# Side-chain changes in a minibinder against an enterococcal DUF7006 protein

Target, a DUF7006 family protein from Enterococcus sp. JM4C (possibly a single domain): MEINHSDYIHHFEAIYKEEHFQQKYPKIAGRMQEICTSIETIIQEISEQNALWSIGKLQGYDAQLQIILDLKGILAEEKVMEIAESGYKTFAKEQFGYKLNEKAPVSLFQMARYV

Starting binder, 73 residues: MNERVRRMVVDAAAELSDALASDDDGAARVAYGKLDVLLDFFGDDLDPETAREARRVRRRARRRFRRRERRSR

Predicted starting complex, target first:
Amino acid sequence: MEINHSDYIHHFEAIYKEEHFQQKYPKIAGRMQEICTSIETIIQEISEQNALWSIGKLQGYDAQLQIILDLKGILAEEKVMEIAESGYKTFAKEQFGYKLNEKAPVSLFQMARYV
Amino acid sequence: MNERVRRMVVDAAAELSDALASDDDGAARVAYGKLDVLLDFFGDDLDPETAREARRVRRRARRRFRRRERRSR
């Protein structure tokens, strides 16, 4: 299976593009869209020179999405964790040889608490 | 609701302050993300003292991150 960040992004798109969600929480939906756009931009521009800094920014954006889920009681279950963990780690490792032990976002994506 | 959110803000601000003091950019990025979202959505619903303190810590983090961003260019 090809692993990429698109499945991670699409999961959150499915949440914030939902009509009822947008009507009830338009400010939150807008923030989630902004975050997902920022994540895509960072991944497109990641390089050996900025890899550690870029991973830190991605960790921050993941934390933003996760706390939004906690606040709404919208549960992103093991699928979100699985997609985010595998896509993020595999992308960084395959593209730039990034070591998992350099505070890669694994711990952040694994922290998706859904109940 | 307001009390739960207030506790979350206080906890995120403390976490951020500790991460900045420890010079731990990863931990700071995580705590900042939590705090920024909470303030963006609920900052005006908090008591003035809590909001003021949380925003102060957020500003400190933003200055740190801007400095690090300049170095990565």

The site is mostly helical. Binder helix 2 lies across the target's hydrophobic I28, I67, I68 and L71 and its basic K27 and R31, while helix 3 and the tail reach target W53 and K57. Nothing here is measured: all structures and outcomes come from computational prediction. Each candidate is made from, and compared with, the incumbent, the best design so far.

## Helix 2 and the C-terminal end

Candidate 1 combines K34E, D36E and S72R. In the starting design, K34 rests on target I67, D36 forms a salt bridge with target R31, and S72 lies against target W53. Per the model, these changes probably impair recognition of the target. The variant cannot be placed reliably, so the contacts offer no explanation, and the charge reversal, the longer acid and the new arginine all remain suspects.

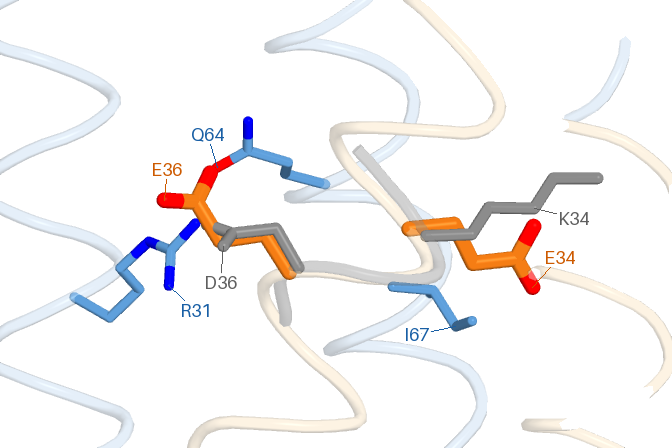
K34E and D36E laid onto the earlier pose near target R31, Q64 and I67, with old side chains gray, new ones orange and target residues blue. Dashes in these pictures mark polar contacts in a single prediction; some don't hold up in repeat predictions, and the text doesn't count them.

Candidate 2 makes K34R and S72F, again replacing residues that touch target I67 and W53. Its predicted affinity rises above the incumbent's. R34 only grazes target A63 and I67, while F72 sits against W53. A phenyl ring plausibly covers more of the tryptophan than serine can, although neither change is tested alone. Both are carried forward.

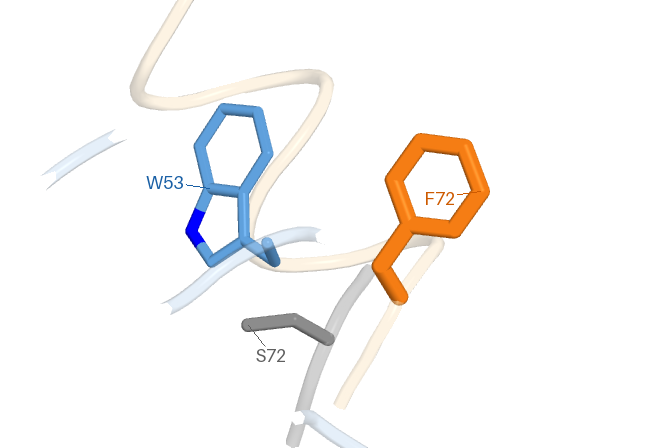
S72F beside target W53.

Candidate 3 pairs D40N with R68Y. Binder D40 forms salt bridges with target K27 and R31 and a backbone hydrogen bond with K27; R68, in helix 3, leans on target W53. Interaction with the target is predicted to be strongly disfavoured. No dependable pose emerges. Asparagine lacks the charge that suits those two basic residues, a plausible cost, but the tyrosine may also contribute.

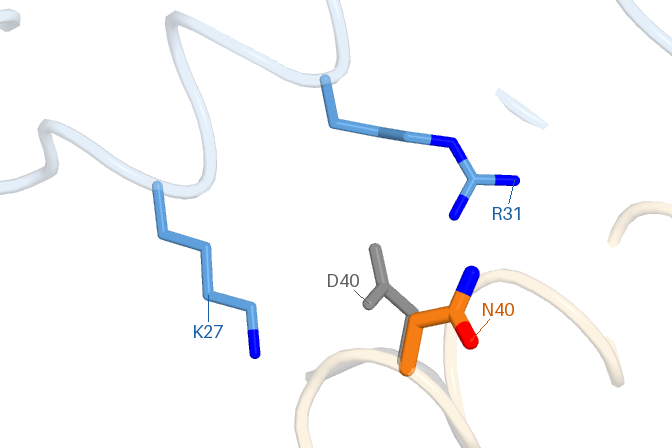
D40N laid onto the earlier pose, with target K27 and R31.

Candidate 4 introduces R29T and D36Y into helix 2, where R29 contacts target W53 and G56 and D36 pairs with target R31. With these applied, modelled binding goes down sharply. The placement is again uncertain. Tyrosine cannot form the salt bridge, and β-branched threonine is a poor helix former, so either could be responsible.

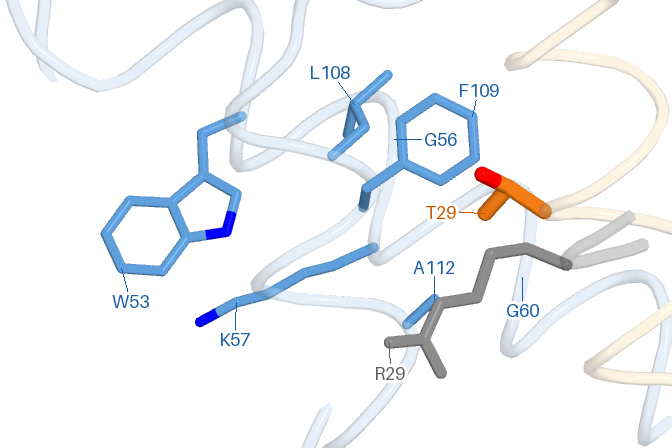
R29T near target W53, G56, K57 and G60.

## Around target W53 and A63

Candidate 5 carries V30P and R68F. Binder V30, early in helix 2, touches target A63, and R68 lies on target W53. Predicted affinity improves. P30 brushes target Q59, G60 and A63, and F68 reaches target L52 as well as W53, although binder E69 loses a hydrogen bond to W53. The wider nonpolar contact may help, and proline is often tolerated near the start of a helix, but the two effects cannot be separated. This becomes the incumbent.

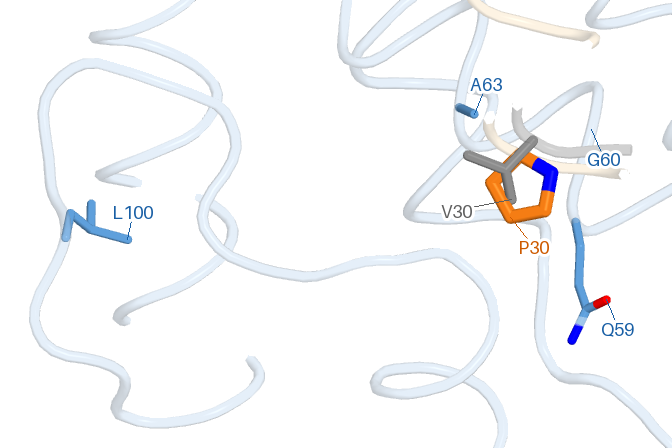
V30P facing target Q59, G60 and A63.

Candidate 6 combines F42G, F68R and E69D. Binder F42 covers target L71, F68 meets target L52 and W53, and E69 rests on W53. The incumbent is expected to remain by far the better binder. Neither G42 nor R68 keeps a stable contact, D69 only skims target K57, and binder F41 leaves target I68. Glycine removes a large hydrophobic group and may loosen the helix, while the other two changes weaken the contact with W53 in this design.

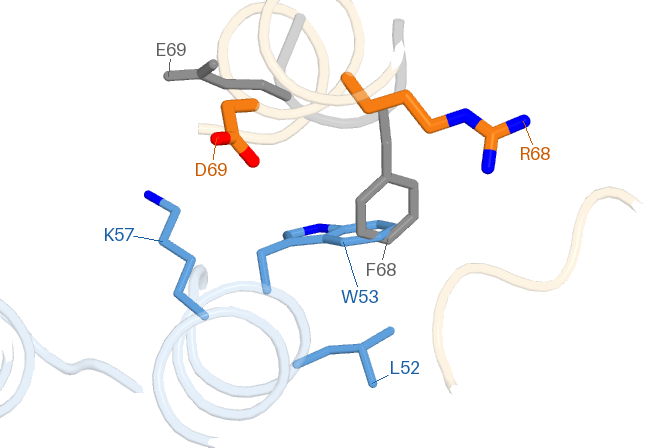
E69D and F68R near target L52, W53 and K57.

Candidate 7 makes F68L and E69I, at neighbouring residues that both touch target W53, with F68 also on target L52. Per the model, the pair probably impairs recognition severely. With no trustworthy pose, the cause is unclear, but simply placing aliphatic side chains beside the tryptophan appears insufficient.

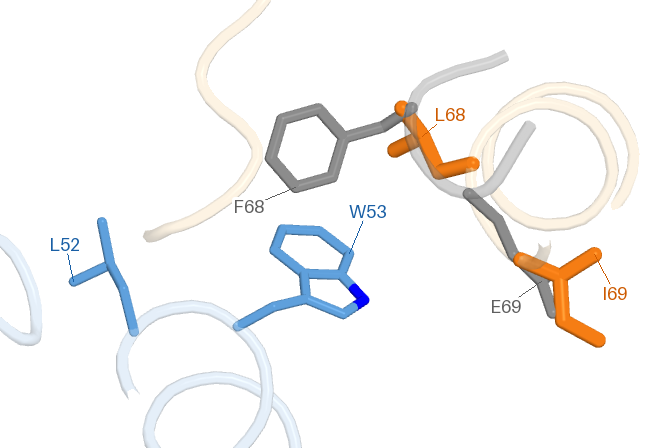
F68L and E69I near target L52 and W53.

Candidate 8 brings together R29N, P30V and F41L. Binder R29 lies on target W53 and G56, P30 lightly touches target Q59, G60 and A63, and F41 spans target K27, I28, R31, I68 and L71. Computed affinity sinks below the incumbent's. The binder shifts: N29 hydrogen-bonds to Q59, V30 meets A63, and L41 keeps only K27, I28 and R31. Binder V37 also loses target I67, and D40 loses its salt bridge to K27. The smaller leucine may fill its site less well, though any of the changes could drive the shift.

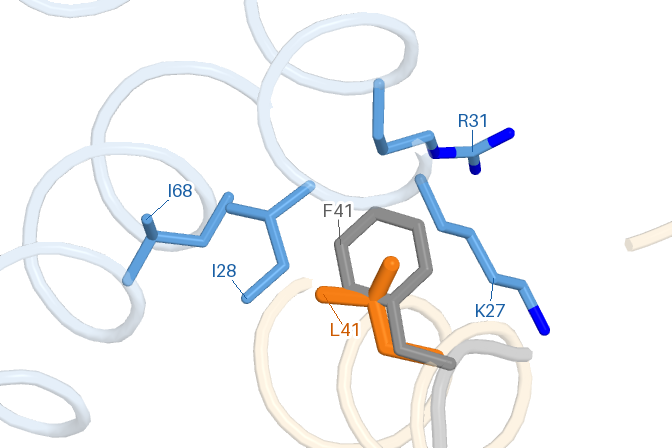
F41L with target K27, I28, R31 and I68, the old binder laid onto the new pose.

Candidate 9 combines R29N, F68R and E69D. All three outgoing residues touch target W53, with R29 also on target G56 and F68 on target L52. Interaction with the target is predicted to be favoured. N29 keeps both contacts and adds a hydrogen bond to the G56 backbone, which glycine leaves accessible. R68 lies on W53, and D69 hydrogen-bonds to W53 and forms a salt bridge with target K57. Binder D25 now reaches W53 too, and F72 reaches target N50.

Short polar side chains seem to fit this region well, and all three changes are carried forward. Because F68R and E69D also appear in candidate 6, that earlier loss probably reflects F42G, the absence of N29, or both.

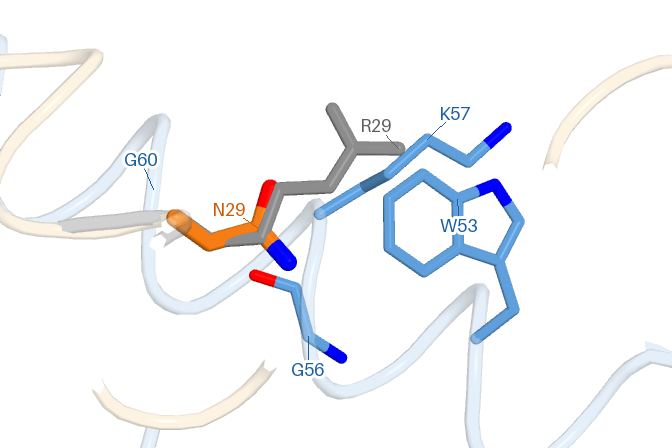
R29N with target W53, G56, K57 and G60, the old binder laid onto the new pose.

## Positions 41 and 65 and the periphery

Candidate 10 pairs A14S with F41L. Binder A14, in helix 1, has no persistent target contact, whereas F41 lies against target K27, I28 and R31. With these changes, modelled binding goes down. S14 stays away from the target, and L41 loses R31. Binder V37 gains target I68, but the salt bridge from D40 to K27 disappears, as in candidate 8. The repeated pattern suggests that the phenyl ring helps organise this patch, although an indirect effect of S14 is possible.

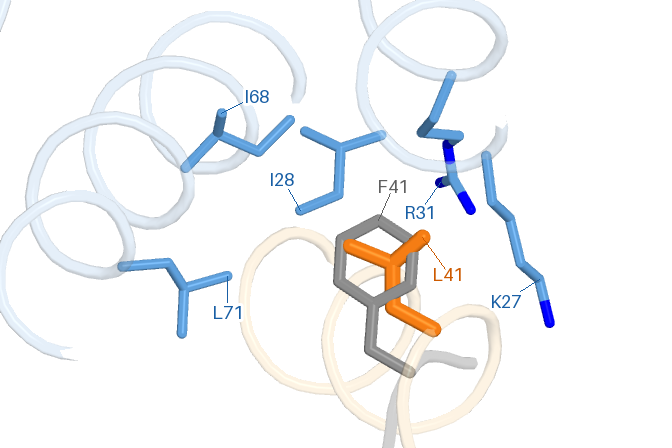
F41L among target K27, I28, R31, I68 and L71.

Candidate 11 makes D11T and F65L. Binder D11, in helix 1, does not engage the target, and F65, in helix 3, rests on target W53. Predicted affinity worsens. T11 is likewise uninvolved, and L65 has only marginal contact with W53. Binder R34 gains target A63 and D69 settles against W53, but N29 loses its hydrogen bond to target G56 and F72 leaves target N50. Removing the ring may unsettle the group around the tryptophan.

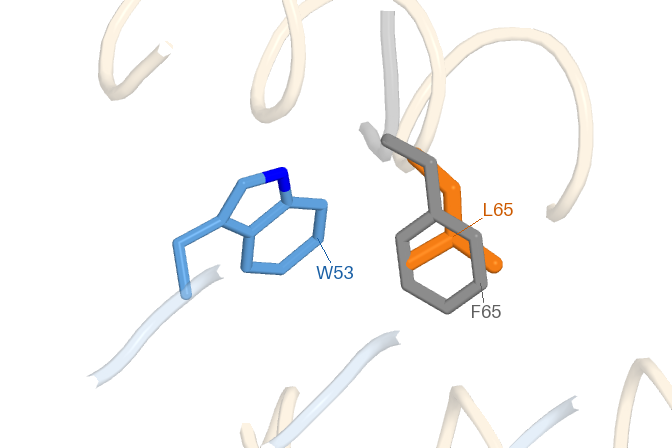
F65L next to target W53.

Candidate 12 combines D45R with F65L. Binder D45, in helix 2, makes no lasting target contact, while F65 lies on target W53. The incumbent is expected to stay the better binder. R45 finds no partner. L65 does contact W53 here, and binder R34, V37 and D69 gain contacts, yet the same N29 hydrogen bond and F72 contact are lost. Two similar results with different accompanying changes point to F65L as the likely cause.

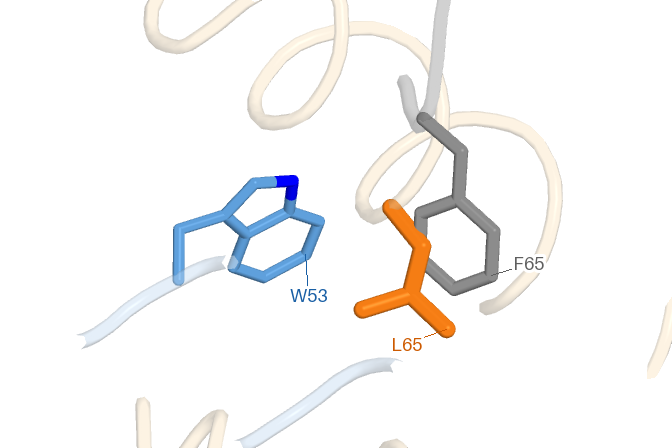
F65L and target W53.

## The face against target I28, I67 and L71

Candidate 13 carries L38Y and R73S. Binder L38 sits against target I67 and L71, and the terminal R73 just reaches target N50. Per the model, recognition is probably much impaired. Y38 keeps only I67, and S73 loses contact. Binder M8 also leaves I67, and D40 loses its salt bridge to target K27. Tyrosine may be too bulky and polar for this aliphatic surface, a likelier cause than the loss of a faint terminal contact.

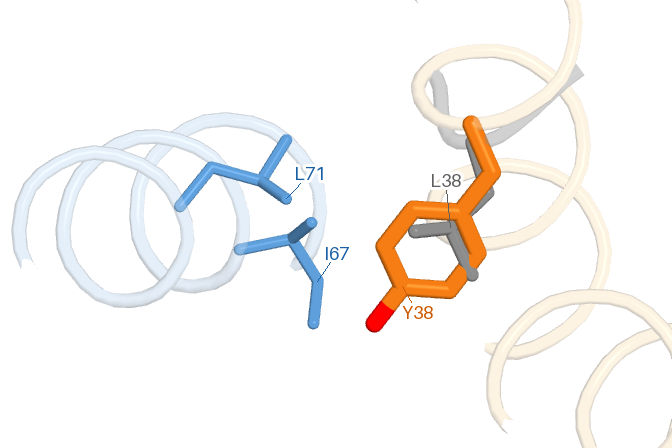
L38Y beside target I67 and L71.

Candidate 14 introduces R7N, R34N and L38R. Binder R7, in helix 1, has no regular target contact; R34 touches target I67, and L38 both I67 and L71. Computed affinity sinks far below the incumbent's. The pose shifts, with N34 still on I67 but neither N7 nor R38 engaged. Binder V37 gains target I68, while M8 loses I67 and F41 loses target K27 and R31. A charged group probably suits this hydrophobic site poorly, consistent with a preference for leucine, though the change is not isolated.

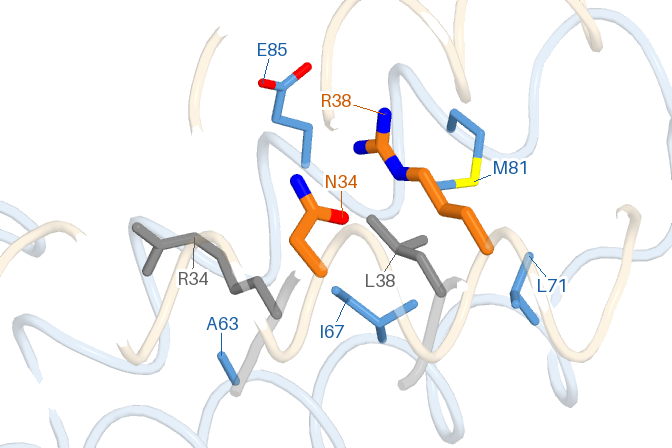
R34N and L38R near target A63, I67 and L71.

Candidate 15 pairs R34D with F41H. Binder R34 lies on target I67, and F41 on target K27, I28 and R31. Interaction is predicted to be strongly disfavoured. D34 retains I67 and binder V37 gains target I68, but H41 touches only I28. Histidine, smaller and more polar than phenylalanine, probably covers the nonpolar stems of K27 and R31 less well. The charge reversal at binder position 34 may add to the loss.

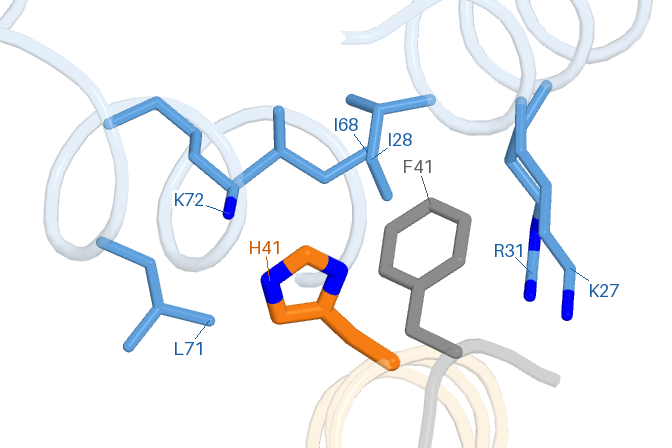
F41H among target K27, I28, R31 and I68.

## The edges of the site, from target K57 to K27

Candidate 16 makes P30V and D69R. Binder P30 skirts target Q59, G60 and A63, and D69 bonds to target W53 and K57. With these applied, modelled binding goes down steeply. V30 meets Q59 and A63, while R69 lies on W53 without either polar bond. Binder N29 trades its W53 contact and G56 hydrogen bond for a hydrogen bond to K57, D25 leaves W53, and V37 gains target I68. A positive charge beside K57 plausibly disrupts the network, although valine may share the blame.

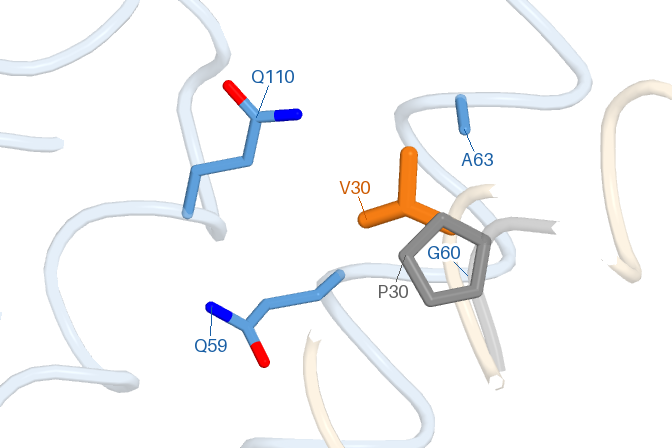
P30V facing target Q59, G60 and A63.

Candidate 17 combines N29Y, D40Q and F41L. Binder N29 touches target W53 and hydrogen-bonds to the G56 backbone, D40 pairs with target K27 and R31, and F41 lies on those two and I28. Predicted affinity worsens greatly. No reliable pose is available to explain this, but the changes replace a compact hydrogen-bonding group, a negative charge and an aromatic contact at once.

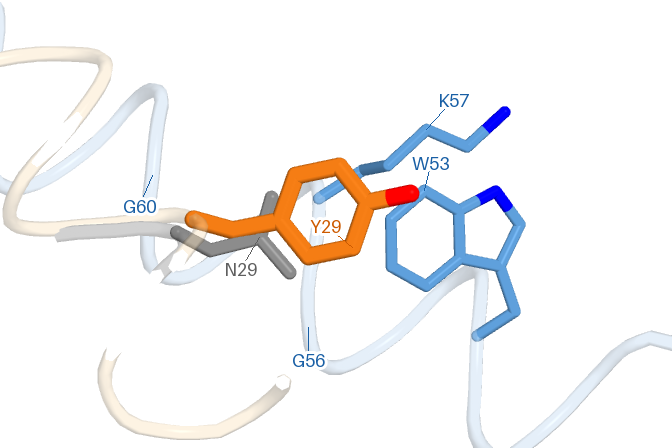
N29Y laid onto the earlier pose, with target W53, G56, K57 and G60.

## What the target wants

The best design is candidate 9, which is predicted to bind far better than the start, with a confidently modelled interface. It carries R29N, V30P, K34R, E69D and S72F, and position 68 has returned to arginine.

Final binder: MNERVRRMVVDAAAELSDALASDDDGAANPAYGRLDVLLDFFGDDLDPETAREARRVRRRARRRFRRRDRRFR

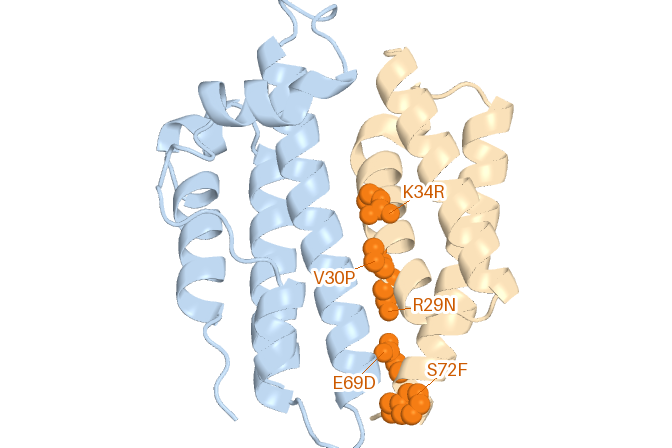
The final complex, with the target pale blue, the binder pale orange and side chains that differ from the start as orange spheres.

The predictions favour a hydrophobic centre, with binder M8, V37, L38 and F42 covering target I67 and L71, and F41 against target K27, I28 and R31. Beside it, they favour aspartates at binder positions 36 and 40, facing the target's basic pair. Around target W53, they favour phenylalanines at binder positions 65 and 72, a compact asparagine at 29 for the G56 backbone, and an aspartate at 69 for W53 and K57. Binder position 68 appears in improved designs as either arginine or phenylalanine, and P30 and R34 are retained without proof of their individual worth.

The predictions argue against shrinking binder F41, F42 or F65, putting bulky polar or charged residues at 38, neutralising 36 or 40, making 34 acidic, or making 69 basic. Every candidate contains several changes, so these preferences are inferences, firmest for F41 and F65, where the same losses recur with different accompanying changes.